Designing a minibinder against a Xanthomonadaceae lasso peptide biosynthesis B2 protein

Target, the B2 protein: MQKPLGHYTEVVAIVLAAKLRLELLPFAQVLDRVARGRRSAGVWNASSPAPEEDRLIRAAAVFRQVRLFVPVGMRCLIDSLALVKFLQKRKLHANIVFGVAIDPFSAHCWVQAGDLVLNDTLGNVASHIPIRVV

Starting binder, 75 residues: DDDDDFLKASLAGLSYEELIKIFEKVEDKLVEYFDKDSEFVKDFKKALEKLKKNEKYKDENVNKLLYLLIQPFRQ

A model of the two together, with the target as the first chain:
Amino acid sequence: MQKPLGHYTEVVAIVLAAKLRLELLPFAQVLDRVARGRRSAGVWNASSPAPEEDRLIRAAAVFRQVRLFVPVGMRCLIDSLALVKFLQKRKLHANIVFGVAIDPFSAHCWVQAGDLVLNDTLGNVASHIPIRVV
Amino acid sequence: DDDDDFLKASLAGLSYEELIKIFEKVEDKLVEYFDKDSEFVKDFKKALEKLKKNEKYKDENVNKLLYLLIQPFRQ
């Protein structure tokens, strides 16, 4: 339990911080924090090499696994903000994509690095029109 | 800003006019699913009108529309 406990504390802190920022700060400021965190960690683009892709997949898997044990309701916005922060702390870069589906209506967001979707299925993502990338 | 432009090219960015058309379609669906006189639908309509009136504040107005649709405490 030592490794999961170490990550557990970190993931709890990140998830709670994301939840509180959404409750207390203007949404634009929350998104600005995501963009600033990405720039501070270095420049990245969608053409990143395969070795970084493996690190992204593994880190996202760790986050998702640990997240299951965090007693905070699962919401796409909180979880996307938290996952991006978790990755940034590991010098890994990803974006939050906001999308809508029209018929049937759905609004959703997820984390993506280049063409790699980290916290959703490709089928679900493909049913949404991307509106905004942060 | 250059990072945002580069990323949008990677993720198939939308024009200001395309965004408006999409949010108009969303508005039509919202009035189907929710009470058209609810604060939620009224706030969405107001934010969409602001987007339509000023392209200069496109990003700010899009952010408000997205937050209304996806924020954790809306429902």

The binder starts with its second and fourth helices against a largely hydrophobic site, which includes target strand residues F98, V100 and I131, loop residues I102 and F105, and helix residue F27. The target's R75, D103 and R132 supply charges. The structures and the direction of each binding change were predicted by computer, and none was confirmed by measurement.

Each step makes one or more swaps in the template, the best binder so far.

Step 1. Problem: Binder Y67 touches target F27, P72 touches target R75, and I70 sits among target C76, F98, A107, H108 and C109. Binder F6 has no steady partner. What is the verdict on F6Y+Y67R+I70Q+P72Q? Solution: Strongly detrimental, by prediction. No reliable bound arrangement emerges. Burying polar glutamine in a hydrophobic pocket is a plausible cause, though no swap is isolated.

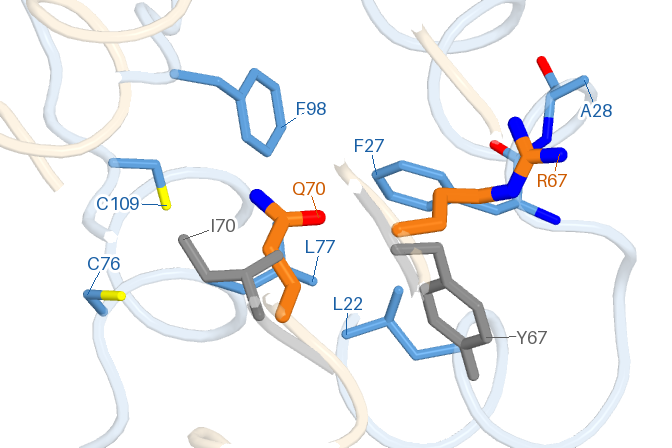
I70Q and Y67R are overlaid on the template's pose near target F27, C76 and F98, with old side chains gray, new ones orange and target residues blue. Only one of the repeated predictions is pictured each time, with dashes for its possible hydrogen bonds; the discussion ignores those that don't recur across predictions.

Step 2. Problem: Binder L30 touches target F105, D59 forms a salt bridge with target R132, and L66 lies against target F98, I131 and R132. Binder K8 makes no lasting contact. How would you characterise the outcome of K8T+L30Y+D59K+L66D? Solution: Predicted binding is greatly impaired. The binder cannot be placed with confidence. Lysine may repel target R132, and aspartate may be costly to bury, but their effects cannot be separated.

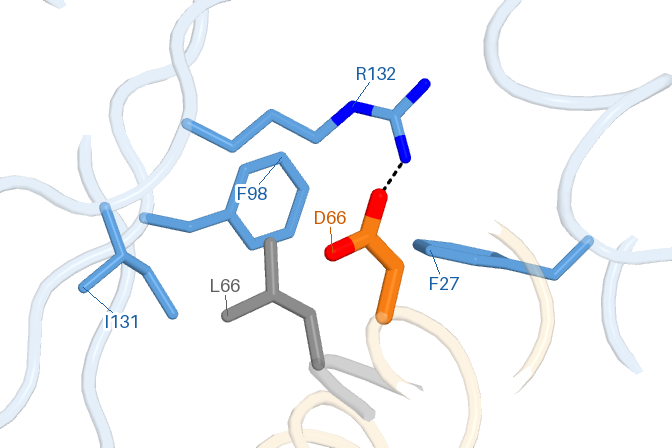
L66D is shown with target F27, F98, I131 and R132.

Step 3. Problem: Binder K29, in helix 2, touches target I102 and forms a salt bridge with target D103. Does binding get worse or better with K29R? Solution: Better, the prediction says. Arginine keeps the bridge and the I102 contact, hydrogen-bonds to that target residue's backbone and reaches target F105. Binder R74 also meets target R75. The broad guanidinium group probably helps by serving a carboxylate and a backbone carbonyl together. K29R joins the template.

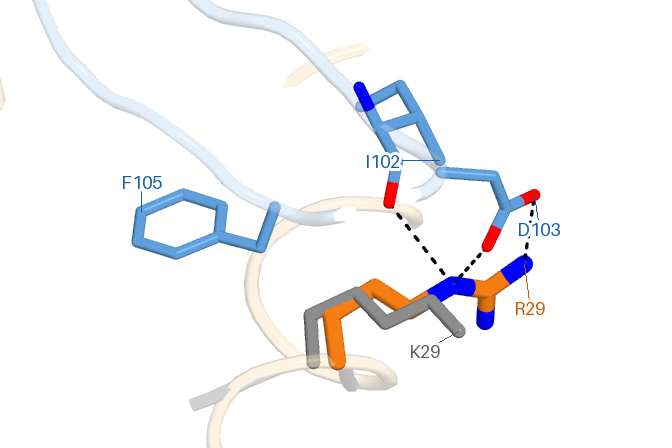
K29R is shown with target I102, D103 and F105.

Step 4. Problem: Binder D3, early in helix 1, has no steady target contact. If the binder carried D3M, would binding get stronger? Solution: No, it is predicted to weaken sharply. No dependable complex results, and the contacts do not explain why. Aspartate often stabilises a helix's amino end, so the effect may be structural.

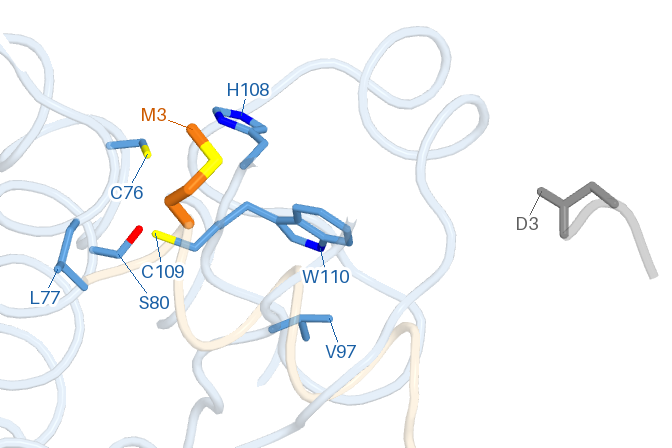
D3M is overlaid on the template's pose, with target C76, H108 and W110 drawn.

Step 5. Problem: Binder S10, in helix 1, grazes target P130, while Y67, in helix 4, rests on target F27 and L77. What's the verdict on S10G+Y67E? Solution: Unfavourable, with much weaker predicted binding. The binder's placement becomes uncertain. Glycine could loosen its helix, or glutamate could poorly replace a ring on this nonpolar patch; the pair does not tell us which.

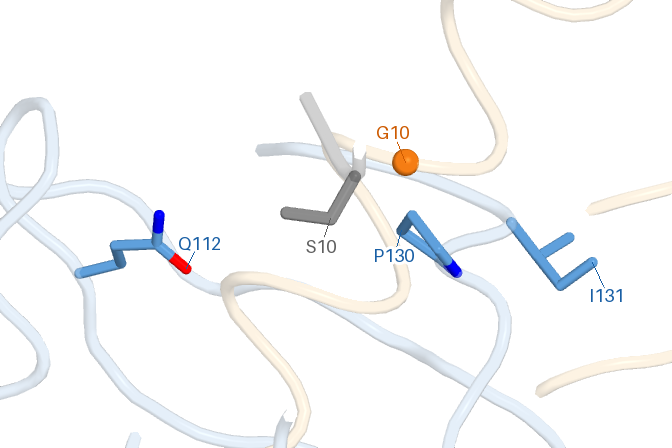
S10G is overlaid on the template's pose near target Q112, P130 and I131.

Step 6. Problem: Binder K58, in helix 4, has no regular partner, and terminal Q75 only brushes target R75. Would K58S+Q75N bind better or worse than the template? Solution: Worse, as modelled. Neither new residue holds a target contact. Only a marginal touch is lost, so the contacts offer little explanation.

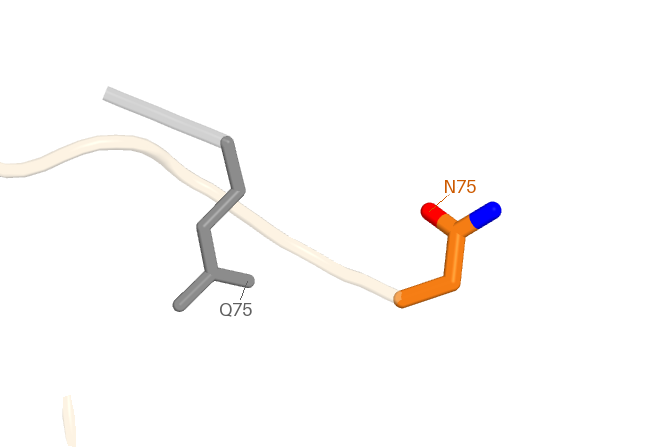
Q75N is shown with the template overlaid on the new pose and no target residue close enough to draw.

Step 7. Problem: Binder F73, in the terminal loop, leans on target F105. What is the verdict on F73M? Solution: Neutral, by prediction. Methionine lies against target A107 instead, apparently trading one nonpolar contact for a comparable one. The template keeps F73.

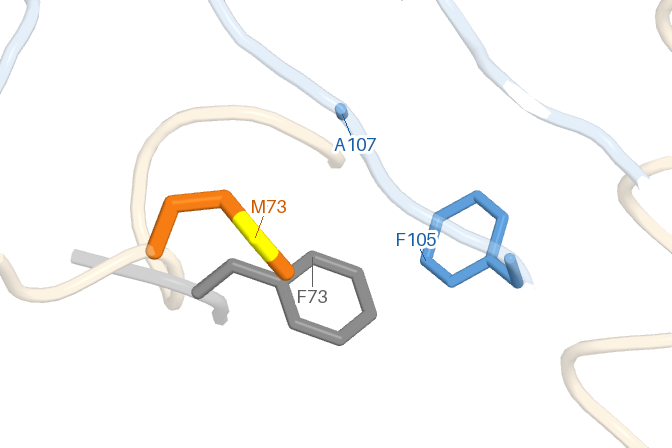
F73M is shown with target F105 and A107.

Step 8. Problem: Binder Y67 covers target F27 and L77. How would you characterise the outcome of Y67E alone? Solution: Computed binding is severely impaired. No trustworthy pose remains, so this swap suffices to account for step 5. In this template, the tyrosine's nonpolar packing probably helps seat helix 4.

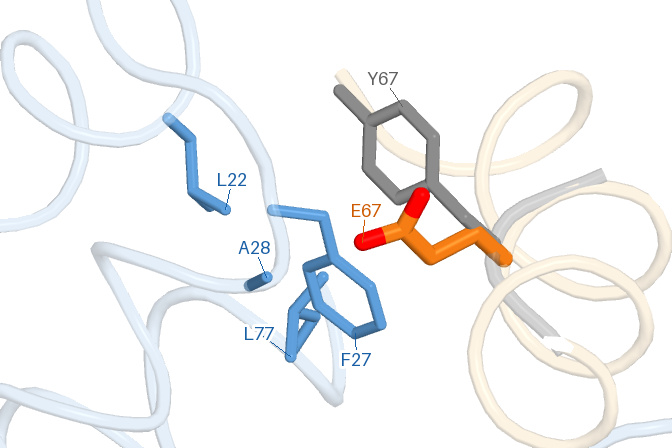
Y67E is overlaid on the template's pose near target L22, F27, A28 and L77.

Step 9. Problem: Binder F6, in helix 1, touches target A126 in the current template. Does binding get worse or better with F6V? Solution: Most likely neither, according to the prediction. Valine only skims target P130, which suggests that the ring's contact contributes little. The template keeps F6.

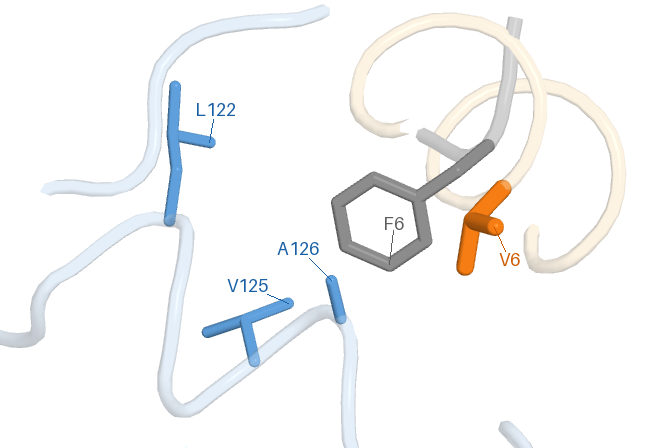
F6V is shown with target L122, V125 and A126.

Step 10. Problem: In binder helix 2, I22 meets target I131, while Y33 has no persistent partner. Would I22V+Y33I strengthen binding? Solution: No, it is expected to become far weaker. The complex is too uncertain to read contacts from. Shortening residue 22 may loosen the interface, or losing the ring at 33 may disturb the binder's own packing.

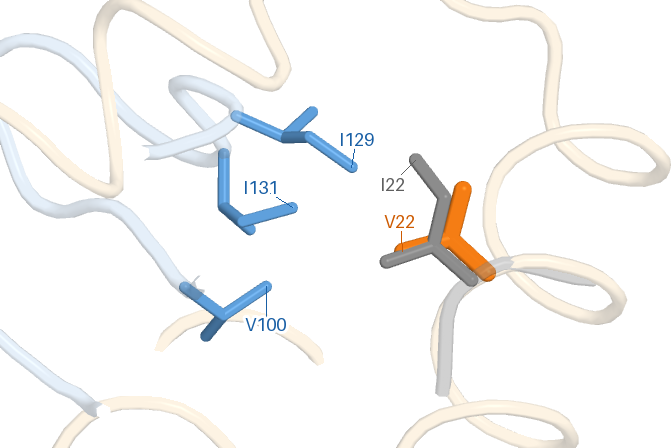
I22V is overlaid on the template's pose near target V100, I129 and I131.

Step 11. Problem: Binder L30 and L69 touch target F105, L66 touches target F98, I131 and R132, and Q75 grazes target R75. What's the verdict on L30K+L66D+L69M+Q75S? Solution: Very unfavourable for predicted binding. No convincing pose is found. Putting two charges against hydrophobic surface is the likely problem. L66D also appears in step 2, but neither step isolates it.

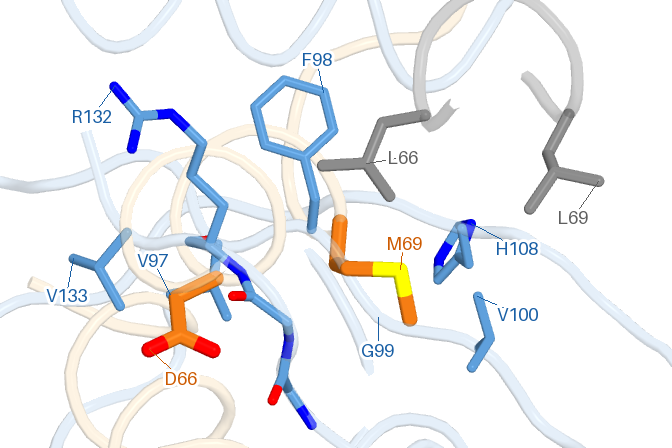
L69M and L66D are overlaid on the template's pose near target F98, V100, I131 and R132.

Step 12. Problem: Binder Y33 makes no steady contact with the target. Would Y33F bind better or worse than the template? Solution: Far worse, as modelled. Removing just a hydroxyl leaves the binder without a reliable placement, which target contacts cannot explain. Tyrosine may support the binder's own structure, and its loss could also account for step 10.

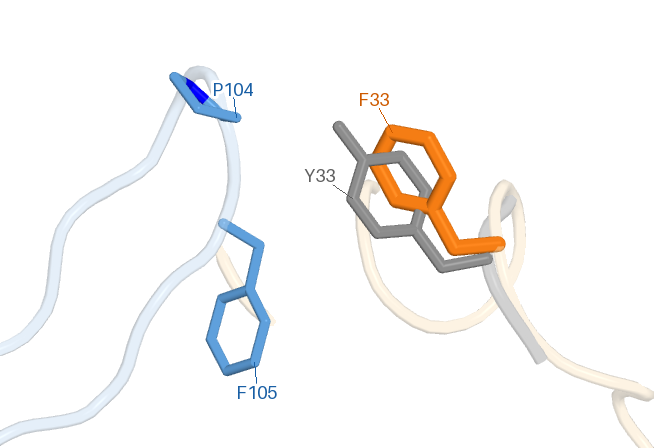
Y33F is overlaid on the template's pose near target P104 and F105.

Step 13. Problem: Binder S10 brushes target P130, and F73 rests on target F105. What is the verdict on S10G+F73M? Solution: Beneficial, by prediction. Neither new residue keeps a steady target contact, so the mechanism is unclear. Since F73M alone is neutral in step 7, the gain seems to need glycine, either by itself or with methionine. Both swaps join the template.

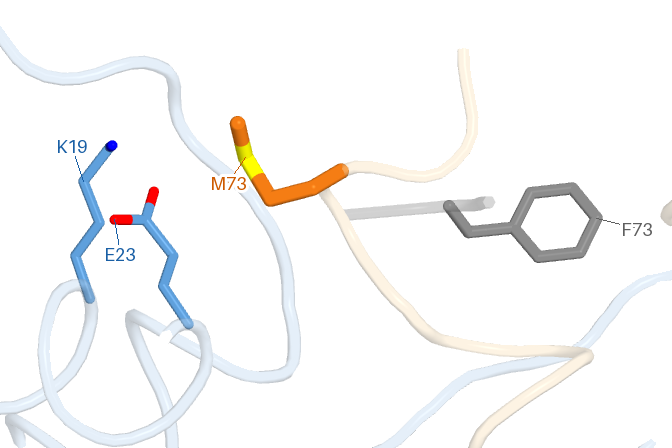
F73M is shown near target K19 and E23, with the earlier binder overlaid on the new pose.

Step 14. Problem: Binder V26 touches target V100 and F105, Y67 touches target F27 and L77, and Q75 skims target R75. Binder M73 has no lasting partner. How would you characterise the outcome of V26T+Y67E+M73F+Q75N? Solution: Predicted binding is heavily impaired. The bound arrangement is unresolved. Y67E could be enough, judging by step 8, and threonine's hydroxyl may also sit poorly against nonpolar neighbours.

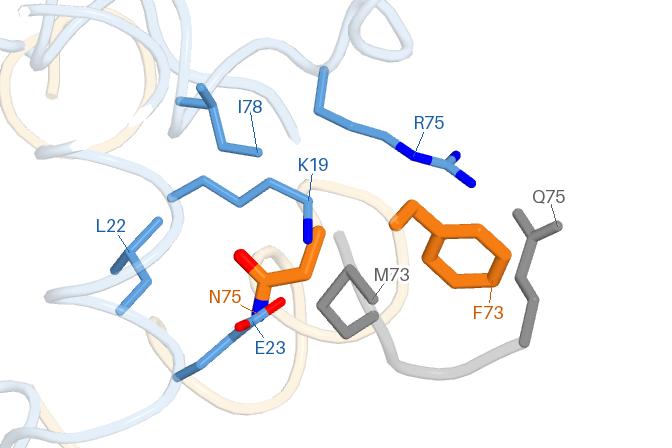
M73F and Q75N are overlaid on the template's pose near target L22, E23 and R75.

Step 15. Problem: Binder R74, in the terminal loop, now has no steady partner. Does binding get worse or better with R74D? Solution: Most likely neither, as computed. Aspartate lies against target R75 and C76 and hydrogen-bonds to the backbone of target C76 and L77. The cost of shedding water and ordering a loose tail may cancel those gains. The template keeps R74.

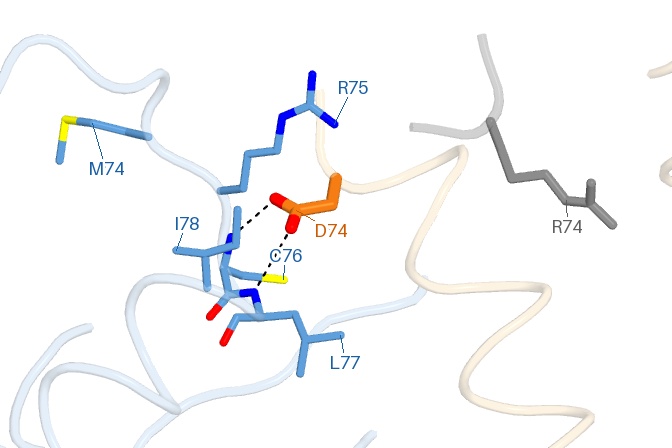
R74D is shown near target R75, C76 and L77, with the template overlaid on the new pose.

Step 16. Problem: Binder M73 holds no target contact in this template. Would M73K strengthen binding? Solution: No, predicted binding stays about the same. Lysine just grazes target R75 and probably remains exposed enough for its charge to cost little. The template keeps M73.

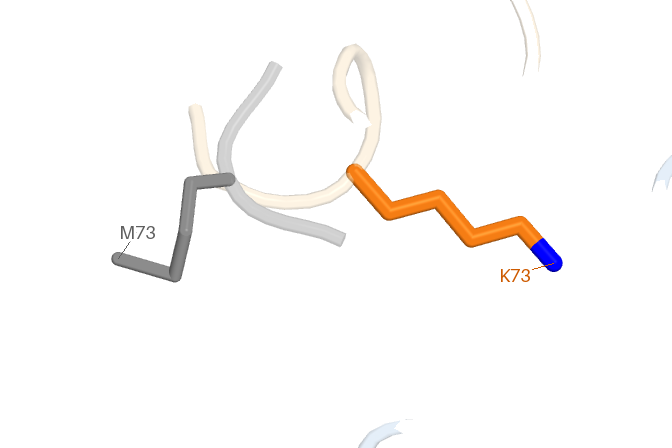
M73K is shown with the template overlaid on the new pose and no target residue within drawing range.

Step 17. Problem: Binder L66 touches target F98, I131 and R132, and Y67 touches target F27 and L77. Binder P72 and R74 lack steady partners. What's the verdict on L66V+Y67E+P72F+R74D? Solution: Favourable: predicted binding improves, and all four swaps join the template. The binder shifts on the target. Its V66 keeps leucine's partners and adds target F27, which E67 also touches. Binder F72 meets target F105, and D74 forms a salt bridge with target R75. Binder L7, V62 and I70 gain target D115, R132 and F27 respectively, while binder L14 and I22 leave target I131 and N63 loses its packing against target R132. Y67E alone is harmful and R74D alone neutral, so the new seating probably changes what those positions need. No single swap can take the credit.

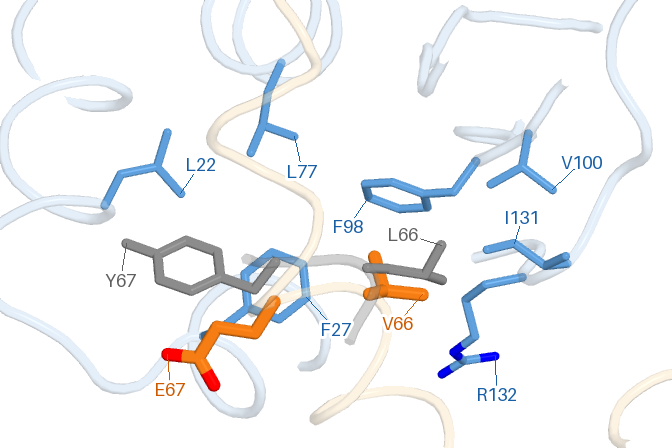
L66V and Y67E are shown with target F27, L77, F98, I131 and R132.

Step 18. Problem: Binder D3 now rests against target L122. Would D3M bind better or worse than the template? Solution: Far worse, by prediction. Although methionine would seem to suit a leucine neighbour, no reliable complex emerges. The swap fares badly here and in step 4, with or without that contact, so a role for aspartate in the binder's own helix is plausible.

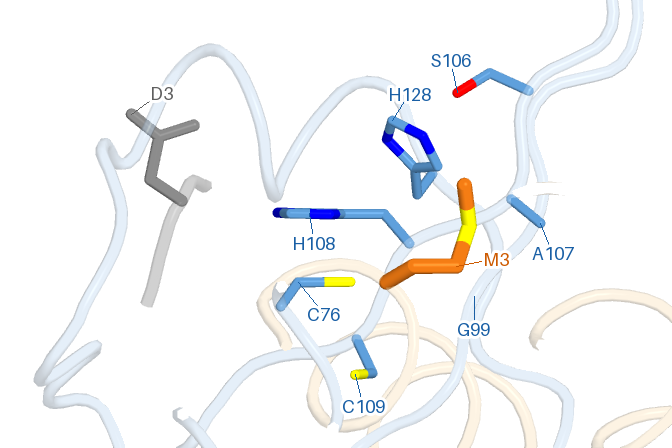
D3M is overlaid on the template's pose, with target S106, A107 and H108 drawn.

The best design is the template from step 17, carrying S10G+K29R+L66V+Y67E+P72F+F73M+R74D. It is predicted to bind far better than the start, and its interface is modelled with confidence.

Final binder: DDDDDFLKAGLAGLSYEELIKIFEKVEDRLVEYFDKDSEFVKDFKKALEKLKKNEKYKDENVNKLVELLIQFMDQ

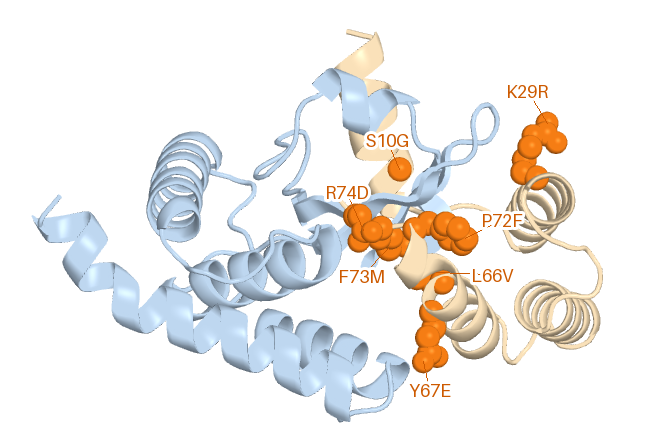
The whole final complex is shown with the target pale blue, the binder pale orange and side chains that differ from the start as orange spheres.

The predictions favour a broad hydrophobic face with well-placed charges. In binder helix 2, nonpolar L19, I22 and F23 cover target I129 and I131, while V26, L30 and Y33 gather around target F105. Arginine at binder position 29, engaging target D103 and the I102 backbone, is the only swap that improves predicted binding alone.

In helix 4 and the tail, the favoured design puts nonpolar V66 against target F27, F98 and I131, I70 against target F27 and L77, and aromatic F72 against target F105. Binder M73 occupies the pocket around target C76, F98 and A107 that I70 holds at the start. Binder N63 hydrogen-bonds to target R132, and acidic D74 pairs with target R75. From helix 1, L7 and L11 extend the interface around target Q112.

The predictions argue against methionine for binder D3 and against losing the tyrosine at 33, even when those residues seem idle. Less directly, since the evidence comes from combined swaps, they discourage polar or charged side chains at binder positions 26, 30, 66 and 70. They also favour keeping tyrosine at 67 over glutamate unless the surrounding residues change with it.